# Mutations in a minibinder against xanthine dehydrogenase

The target was xanthine dehydrogenase from *Nitritalea halalkaliphila*, possibly a single domain of it. The site comprised two helical surfaces, an exposed strand and the neighbouring loops.

Target sequence: MSHNFTLEKKFLAGLPVQGYRYIGMLGPKKKFVKMLDALRADEVPEDVYQQAAAAYAPIGLQLGAEGPAEIALAVCAEILAVRKQMAPKHLKDIEGPIHKHVLG

Starting 68-residue binder: SREVRKMREYIAEILRKLGFEVFEREIDEENADEDLKESYELLEKNKGANIAFLLVEDGKGSLYIVKN

Backbone model:
């Protein structure tokens, strides 16, 4: 078991349960699936499990990001989209005002 | 590593420019239980902190606790 996996599991298992708008985890999706399985095997409380299962993993928007600057951009853009309650789209594909509230 | 350090700097800089208050915590795998405990205490003290993520490389983590 990798040292990264152990640390990441400790993080999720111990993270206080509260109303997070965003929890993020690095790594490929199949690592995250194994992480959730490990939390079940450890018999963590259901609320801890459900909080972990709602994480954004792999972290960041799908931009083909490589290297530190591009990955940082993909992560921060995802956090911004969550803050604004928007699903990212190309503006070229949108008709009408681009700042419309989508939850109204 | 130097690449991970740059990524951490960029993330914190961008989030702060977006108006977030950012608390960065270093988590060392060799001291993970205590480092995480201290970080969770910070979360409890900052009830408005509702964004959290951990970036891990080579057994060292950067935990971001972010408040809007």
């Amino acid at each position: 078991m990798s040292h990264n996996f152990t640390l990441e599991k400790k993080f999720l298992a111990g993270l206080p349960v509260q109303g997070y708008r965003y929890i993020g985890m690095l790594g490929p999706k199949k690592k995250f699936v194994k992480m959730l399985d490990a939390l079940r095997a450890d018999e963590v409380p259901e609320d801890v499990y459900q909080q972990a299962a709602a994480a954004y993993a792999p972290i960041g928007l799908q931009l083909g990001a490589e290297g530190p600057a591009e990955i940082a951009l993909a992560v921060c853009a995802e956090i911004l989209a969550v803050r604004k309650q928007m699903a990212p789209k190309h503006l070229k594909d949108i008709e009408g005002p681009i700042h419309k509230h989508v939850l109204g | 590593s130097r690449e991970v350090r740059k990524m951490r700097e960029y993330i914190a800089e961008i989030l702060r420019k977006l108006g977030f208050e950012v608390f960065e915590r270093e988590i060392d795998e060799e001291n993970a239980d205590e480092d995480l405990k201290e970080s969770y205490e910070l979360l409890e003290k900052n009830k408005g902190a509702n964004i959290a993520f951990l970036l891990v490389e080579d057994g060292k983590g950067s935990l971001y606790i972010v408040k809007n």

All structures and reported effects came from computational prediction, not measurement. Below, target residues are labelled as such, and all others belong to the binder.

The binder's first helix lay against the target helix bearing Ala72 and Cys76, and its second against target Lys10 and Phe11. Its second strand paired with the target strand at Tyr22 and Gly24. Each candidate was built on the working design, the best so far, which was initially the starting binder.

## Ile11Leu and Phe53Tyr

Judged against the working design, this candidate's predicted hold was neither firmer nor looser. Leu11, in the first helix, exchanged target Ala72 for Val75. On the pairing strand, Tyr53 left the hydrophobic patch of target Tyr22, Ile59 and Ile79 for target Glu8, Phe11 and Met25, and made backbone hydrogen bonds. The new contacts may have offset the old.

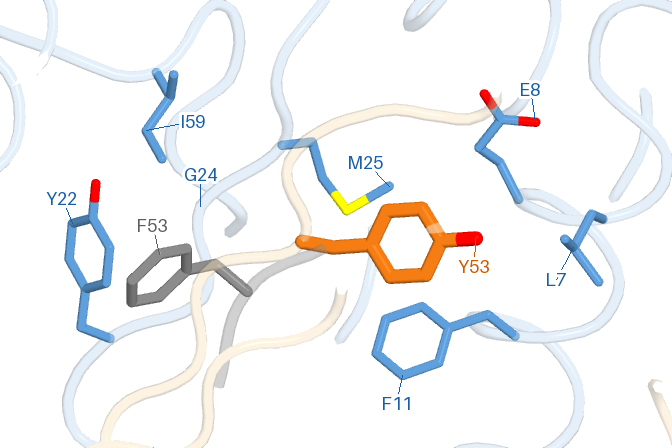
Phe53Tyr near target Glu8, Phe11, Tyr22 and Met25, with the old side chain gray, the new one orange and target residues blue. Each close-up shows one of several predicted models, with close polar atoms joined by dashes; some don't hold up in repeat predictions, and the text doesn't count them.

## Leu36Ile and Asn50Ile

These mutations left the binder about equally potent in the model. Ile36, in the second helix, preserved the packing on target Lys10 and Phe11, as suits a similar aliphatic side chain. At the start of the pairing strand, Ile50 kept the backbone bond to target Arg21, lost that to Tyr22 and leaned on target Tyr20.

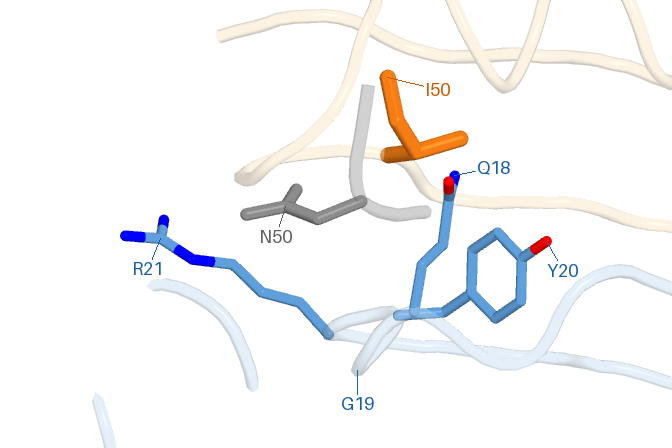
Asn50Ile beside target Tyr20 and Arg21.

## Asn50Phe and Leu54Tyr

Predicted binding was on par with the working design. Phe50 traded backbone pairing for contact with target Tyr20. Further along the strand, the larger Tyr54 added target Leu7 and Met25 to its contacts with Glu8 and Phe11, perhaps compensating.

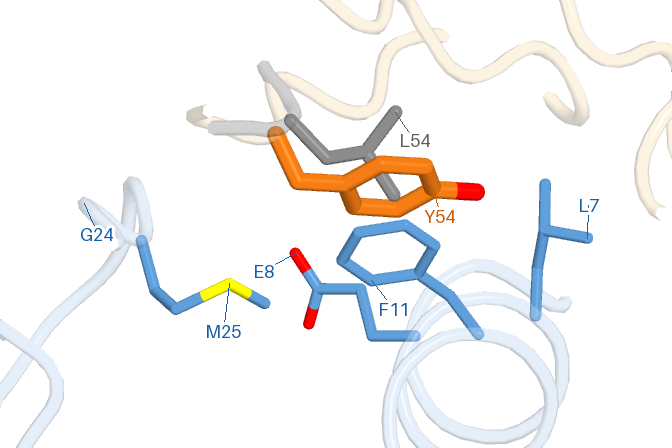
Leu54Tyr among target Leu7, Glu8, Phe11 and Met25.

## Tyr40Asp and Ala52Phe

The candidate's modelled hold was looser. Tyr40, in the second helix, had covered target Phe11, Gly14, Leu15 and Pro16, whereas the short, charged Asp40 reached only Pro16. Phe52 packed on target Tyr22 and Ile79 but lost alanine's backbone bonds to the target strand. Either loss could have been responsible.

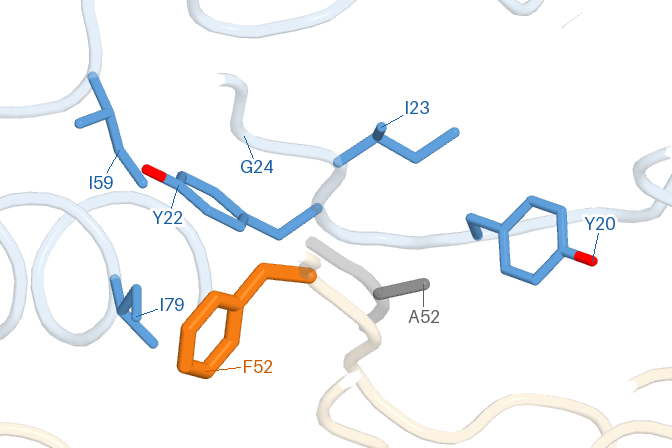
Ala52Phe near target Tyr22, Gly24 and Ile79.

## Asn50Ile and Val56Ile

Predicted potency was essentially unchanged. Ile50 replaced backbone bonds with packing on target Arg21, Tyr22 and Ile79. At the strand's far end, Ile56 only grazed target Asn4, where valine had also met Leu7 and Glu8. These losses carried no evident net cost.

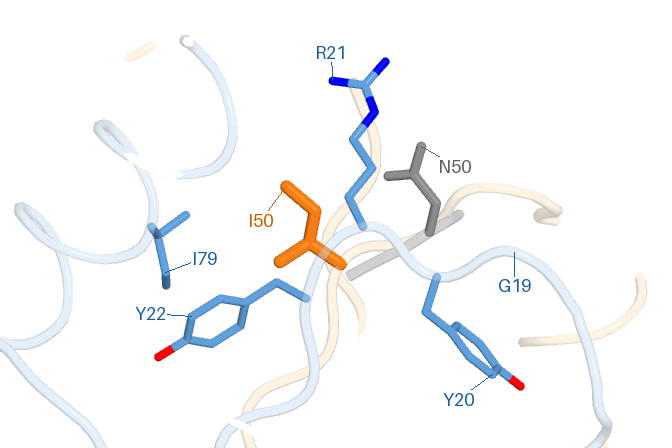
Asn50Ile with target Arg21, Tyr22 and Ile79.

## Tyr40Ile and Phe53His

This candidate was predicted to bind about as tightly as the working design. Ile40 retained target Gly14 and Pro16 but lost Phe11 and Leu15, and the more polar His53 made only marginal contact with target Gly24 and Ile59. The contacts did not explain why thinner packing was tolerated.

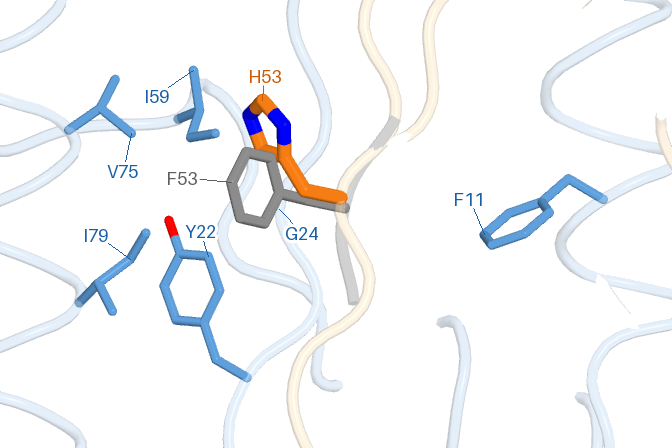
Phe53His near target Tyr22, Gly24, Ile59 and Ile79.

## Phe20Glu and Leu36Gly

The predicted grip on the target slackened. In the loop after the first helix, Glu20 formed a salt bridge with target Arg83 in place of packing on Ile79 and Arg83. Gly36 abandoned target Lys10 and Phe11, and glycine also tends to destabilize helices. An exposed salt bridge probably could not repay these losses.

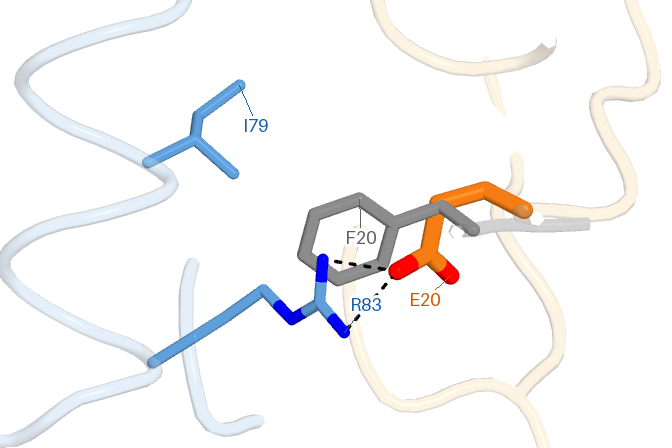
Phe20Glu beside target Ile79 and Arg83.

## Asn50Lys and Val56Ile

These mutations made the binder more potent in the model, and the candidate became the working design. Lys50 preserved backbone pairing with target Arg21 and Tyr22, Ile56 packed on target Leu7 and Glu8, and Leu54 gained a backbone bond to target Leu26. Val56Ile had brought no gain alongside Ile50, so lysine was preferable in this background, possibly because the strands paired more fully.

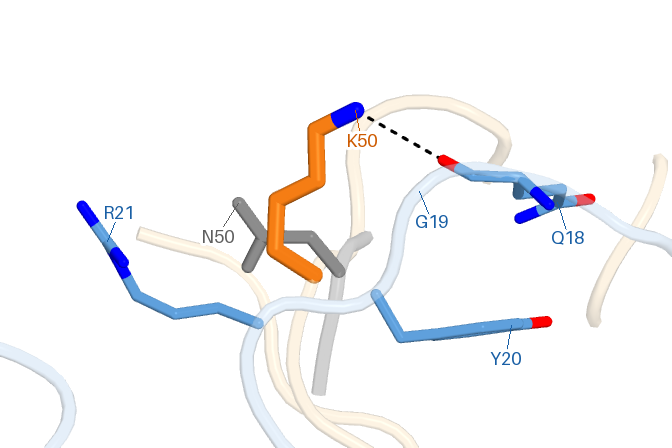
Asn50Lys beside target Gln18, Tyr20 and Arg21.

## Phe53Arg and Asn68Pro

Predicted binding was looser than for the new working design. The pose shifted, and Arg53 found no stable contact where phenylalanine had packed on target Gly24, Ile59 and Ile79. The terminal Pro68 met target Gly19 instead of brushing Arg83. A charge plausibly suited the hydrophobic patch poorly, although proline may have contributed.

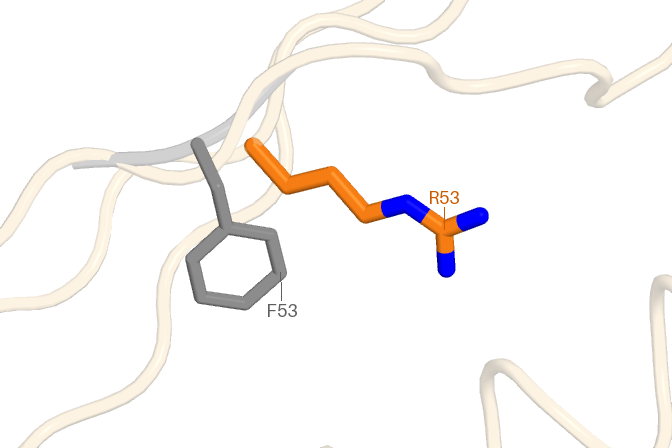
Phe53Arg, with the old binder laid onto the new pose and no target residue close enough to be drawn.

## Tyr10Ile and Glu44Met

The candidate held the target less firmly in the prediction. Ile10, in the first helix, kept target Ala69 and Ala72 but lost Pro68, a favourable partner for an aromatic ring. Met44, in the second helix, packed on target Pro16, which glutamate had only skimmed. The missing ring may have outweighed that gain.

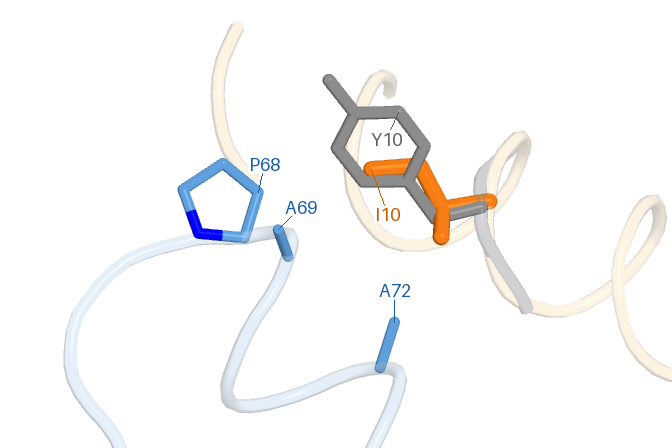
Tyr10Ile against target Pro68, Ala69 and Ala72.

## Phe20Trp and Lys47Glu

Modelled potency fell. Trp20 extended its packing from target Arg83 to Ile79 and Leu80, while Glu47 lost lysine's faint loop contact with target Gln18. Leu43 and Leu55 also left target Tyr20 and Ile59, respectively. The larger ring's extra contacts did not secure a gain, and the cause of the decline was unclear.

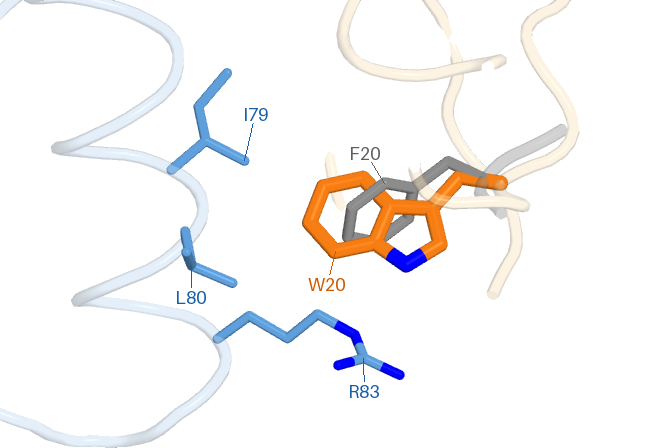
Phe20Trp with target Ile79, Leu80 and Arg83.

## Ile11Lys and Leu15Glu

This candidate was predicted to bind far more loosely. Both first-helix positions had packed on the nonpolar face formed by target Ala72, Val75, Cys76 and Ile79. Lys11 lost target Ala72, and Glu15 scarcely reached target Cys76 and Ile79. Placing charges on that face probably cost both packing and hydration.

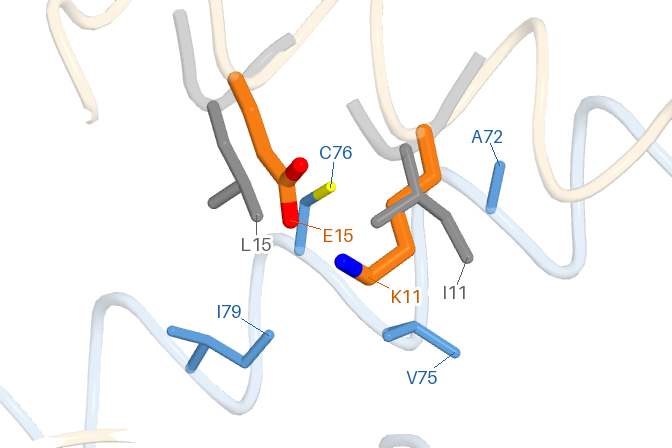
Ile11Lys and Leu15Glu facing target Ala72, Val75, Cys76 and Ile79.

## Ile11Val and Tyr40Phe

The predicted hold was firmer, and both mutations entered the working design. The smaller Val11 still met target Ala72, Val75 and Cys76. Phe40 gave up hydrogen bonds to the target backbone but still covered target Phe11, Gly14, Leu15 and Pro16, while Leu43 and Glu44 settled onto that proline. Snugger hydrophobic packing was a possible cause, but neither mutation was isolated.

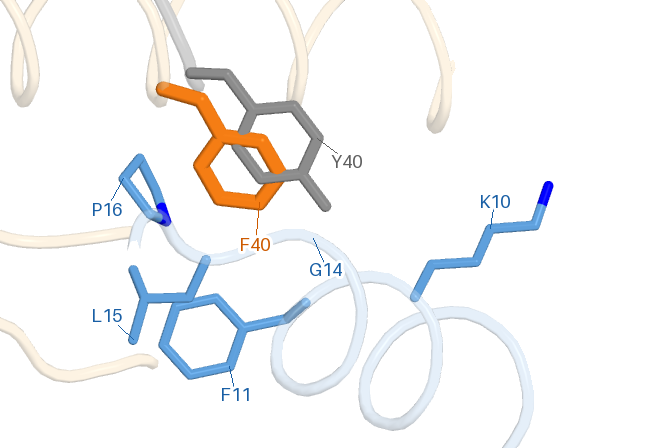
Tyr40Phe over target Phe11, Gly14, Leu15 and Pro16.

## Lys50Phe and Leu63Val

These mutations lowered predicted potency relative to the updated working design. Phe50 packed broadly, reaching target Ile79, Val82 and Arg83, but lost hydrogen bonds to the backbone of target Gln18, Arg21 and Tyr22. Val63, in the third strand, still touched target Phe11. Lost pairing may have mattered, although phenylalanine had been tolerated earlier in place of asparagine, alongside Leu54Tyr.

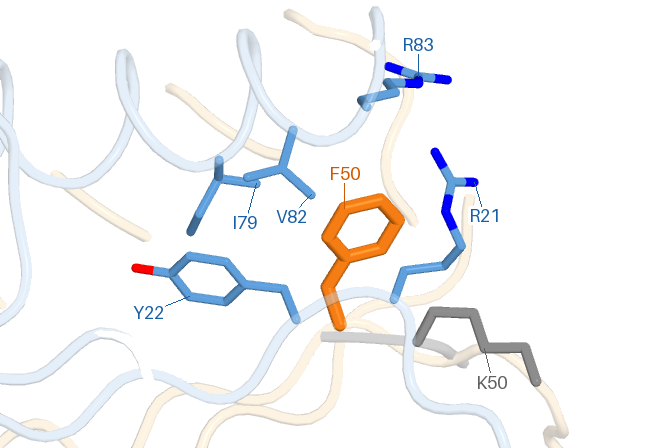
Lys50Phe near target Arg21, Tyr22, Ile79 and Arg83, with the old binder laid onto the new pose.

## Phe53Tyr and Asp58Ser

Modelled binding was much looser. Tyr53 kept target Gly24 and Ile59 but lost Tyr22 and Ile79. In the loop after the strand, Ser58 and Gly59 both lost backbone bonds to target Asn4, and Leu54 lost its bond to target Leu26. Tyr53 had been tolerated before, which cast suspicion on serine, but the background and the ring's placement differed.

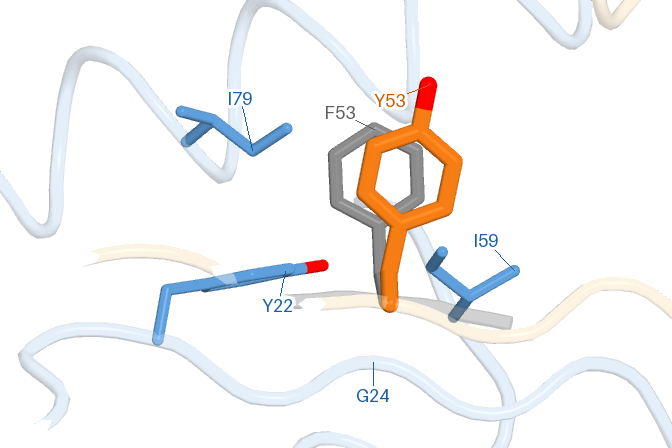
Phe53Tyr near target Tyr22, Gly24, Ile59 and Ile79.

## Leu43Ser and Asp58Asn

The computed hold was about as firm as before. Ser43, in the second helix, replaced packing on target Pro16 and Tyr20 with hydrogen bonds to target Gln18 and Tyr20, apparently an even exchange. Asn58, shaped much like aspartate, retained the backbone bond to target Asn4.

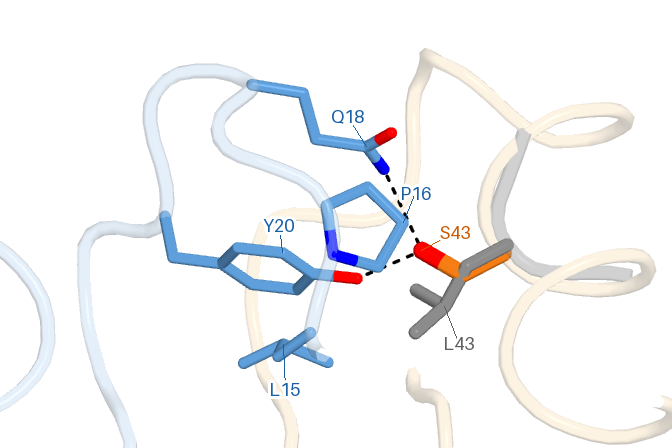
Leu43Ser beside target Pro16, Gln18 and Tyr20.

## Asp33Gln and Phe40Trp

Predicted potency dropped sharply. Neutral Gln33, in the second helix, lost the salt bridge to target Lys10. Trp40 gained contact with that lysine and a hydrogen bond to the backbone of target Phe11, but left target Leu15. The missing charge pair, the bulkier ring or both could have been responsible.

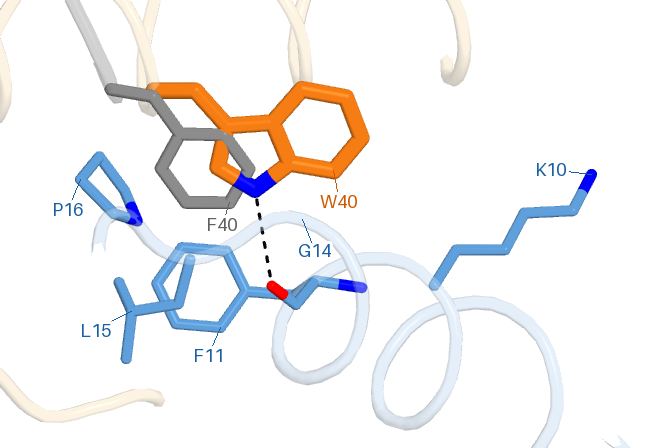
Phe40Trp near target Lys10, Phe11, Gly14, Leu15 and Pro16.

## Glu44Arg and Asp58Asn

The candidate was on par with the working design in predicted binding. Arg44 packed on target Pro16 as glutamate had, suggesting that this contact was indifferent to the sign of the charge. Asn58 again preserved the bond to target Asn4.

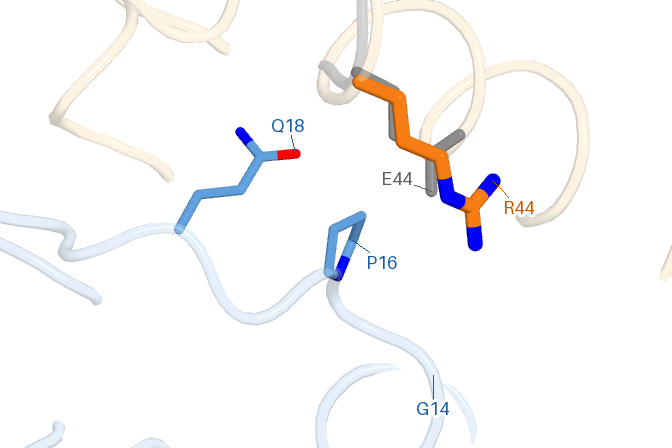
Glu44Arg near target Gly14, Pro16 and Gln18.

## Phe53Ile and Asp58Asn

The modelled hold was neither firmer nor looser. Ile53 kept target Tyr22 and Ile79 but lost Gly24 and Ile59, while Asn58 remained bonded to target Asn4. A smaller hydrophobic side chain seemed sufficient for this patch.

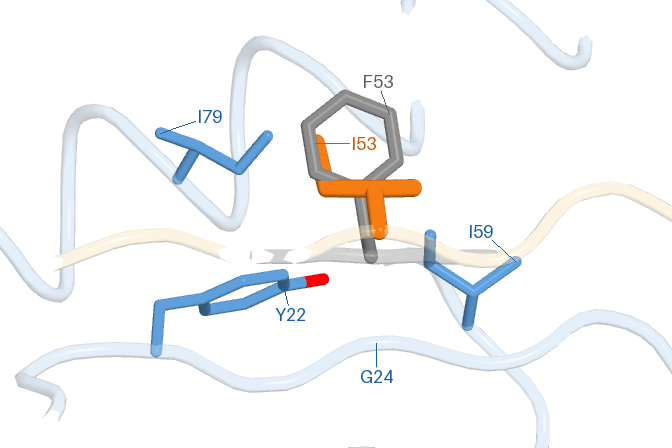
Phe53Ile near target Tyr22, Gly24, Ile59 and Ile79.

## The final design

The best design overall carried Asn50Lys, Val56Ile, Ile11Val and Tyr40Phe. It was predicted to bind better than the starting binder, with a confidently modelled interface.

Final sequence: SREVRKMREYVAEILRKLGFEVFEREIDEENADEDLKESFELLEKNKGAKIAFLLIEDGKGSLYIVKN

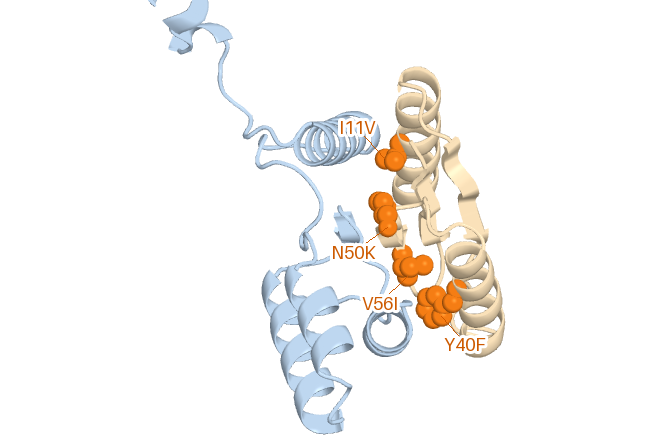
The final complex, with the target pale blue, the binder pale orange and side chains that differ from the start as orange spheres.

## What the predictions favoured

Because mutations came in pairs, preferences at single positions remained inferences. The predictions favoured a strand paired with target Arg21 through Leu26, flanked by hydrophobic helical contacts. Along that strand, the best design had lysine at 50, alanine at 52 and isoleucine at 56. Position 53 accepted phenylalanine, isoleucine or histidine, while tyrosine gave mixed results. Aspartate or asparagine at 58 maintained the backbone bond to target Asn4.

Against target Pro68 through Ile79, the preferred residues were tyrosine at 10 and aliphatic side chains at 11 and 15, with phenylalanine at 20 beside target Arg83. Around target Lys10 through Pro16, they were aspartate at 33, leucine or isoleucine at 36 and phenylalanine at 40. Positions 43 and 44 were more permissive.

The changes to avoid, each seen in a candidate with weaker predicted binding, were charges at 11, 15, 20, 40 or 53, tryptophan at 20 or 40, glycine at 36, serine at 58 and loss of the charge at 33. Bulky residues that added packing at the expense of strand pairing brought no predicted gain.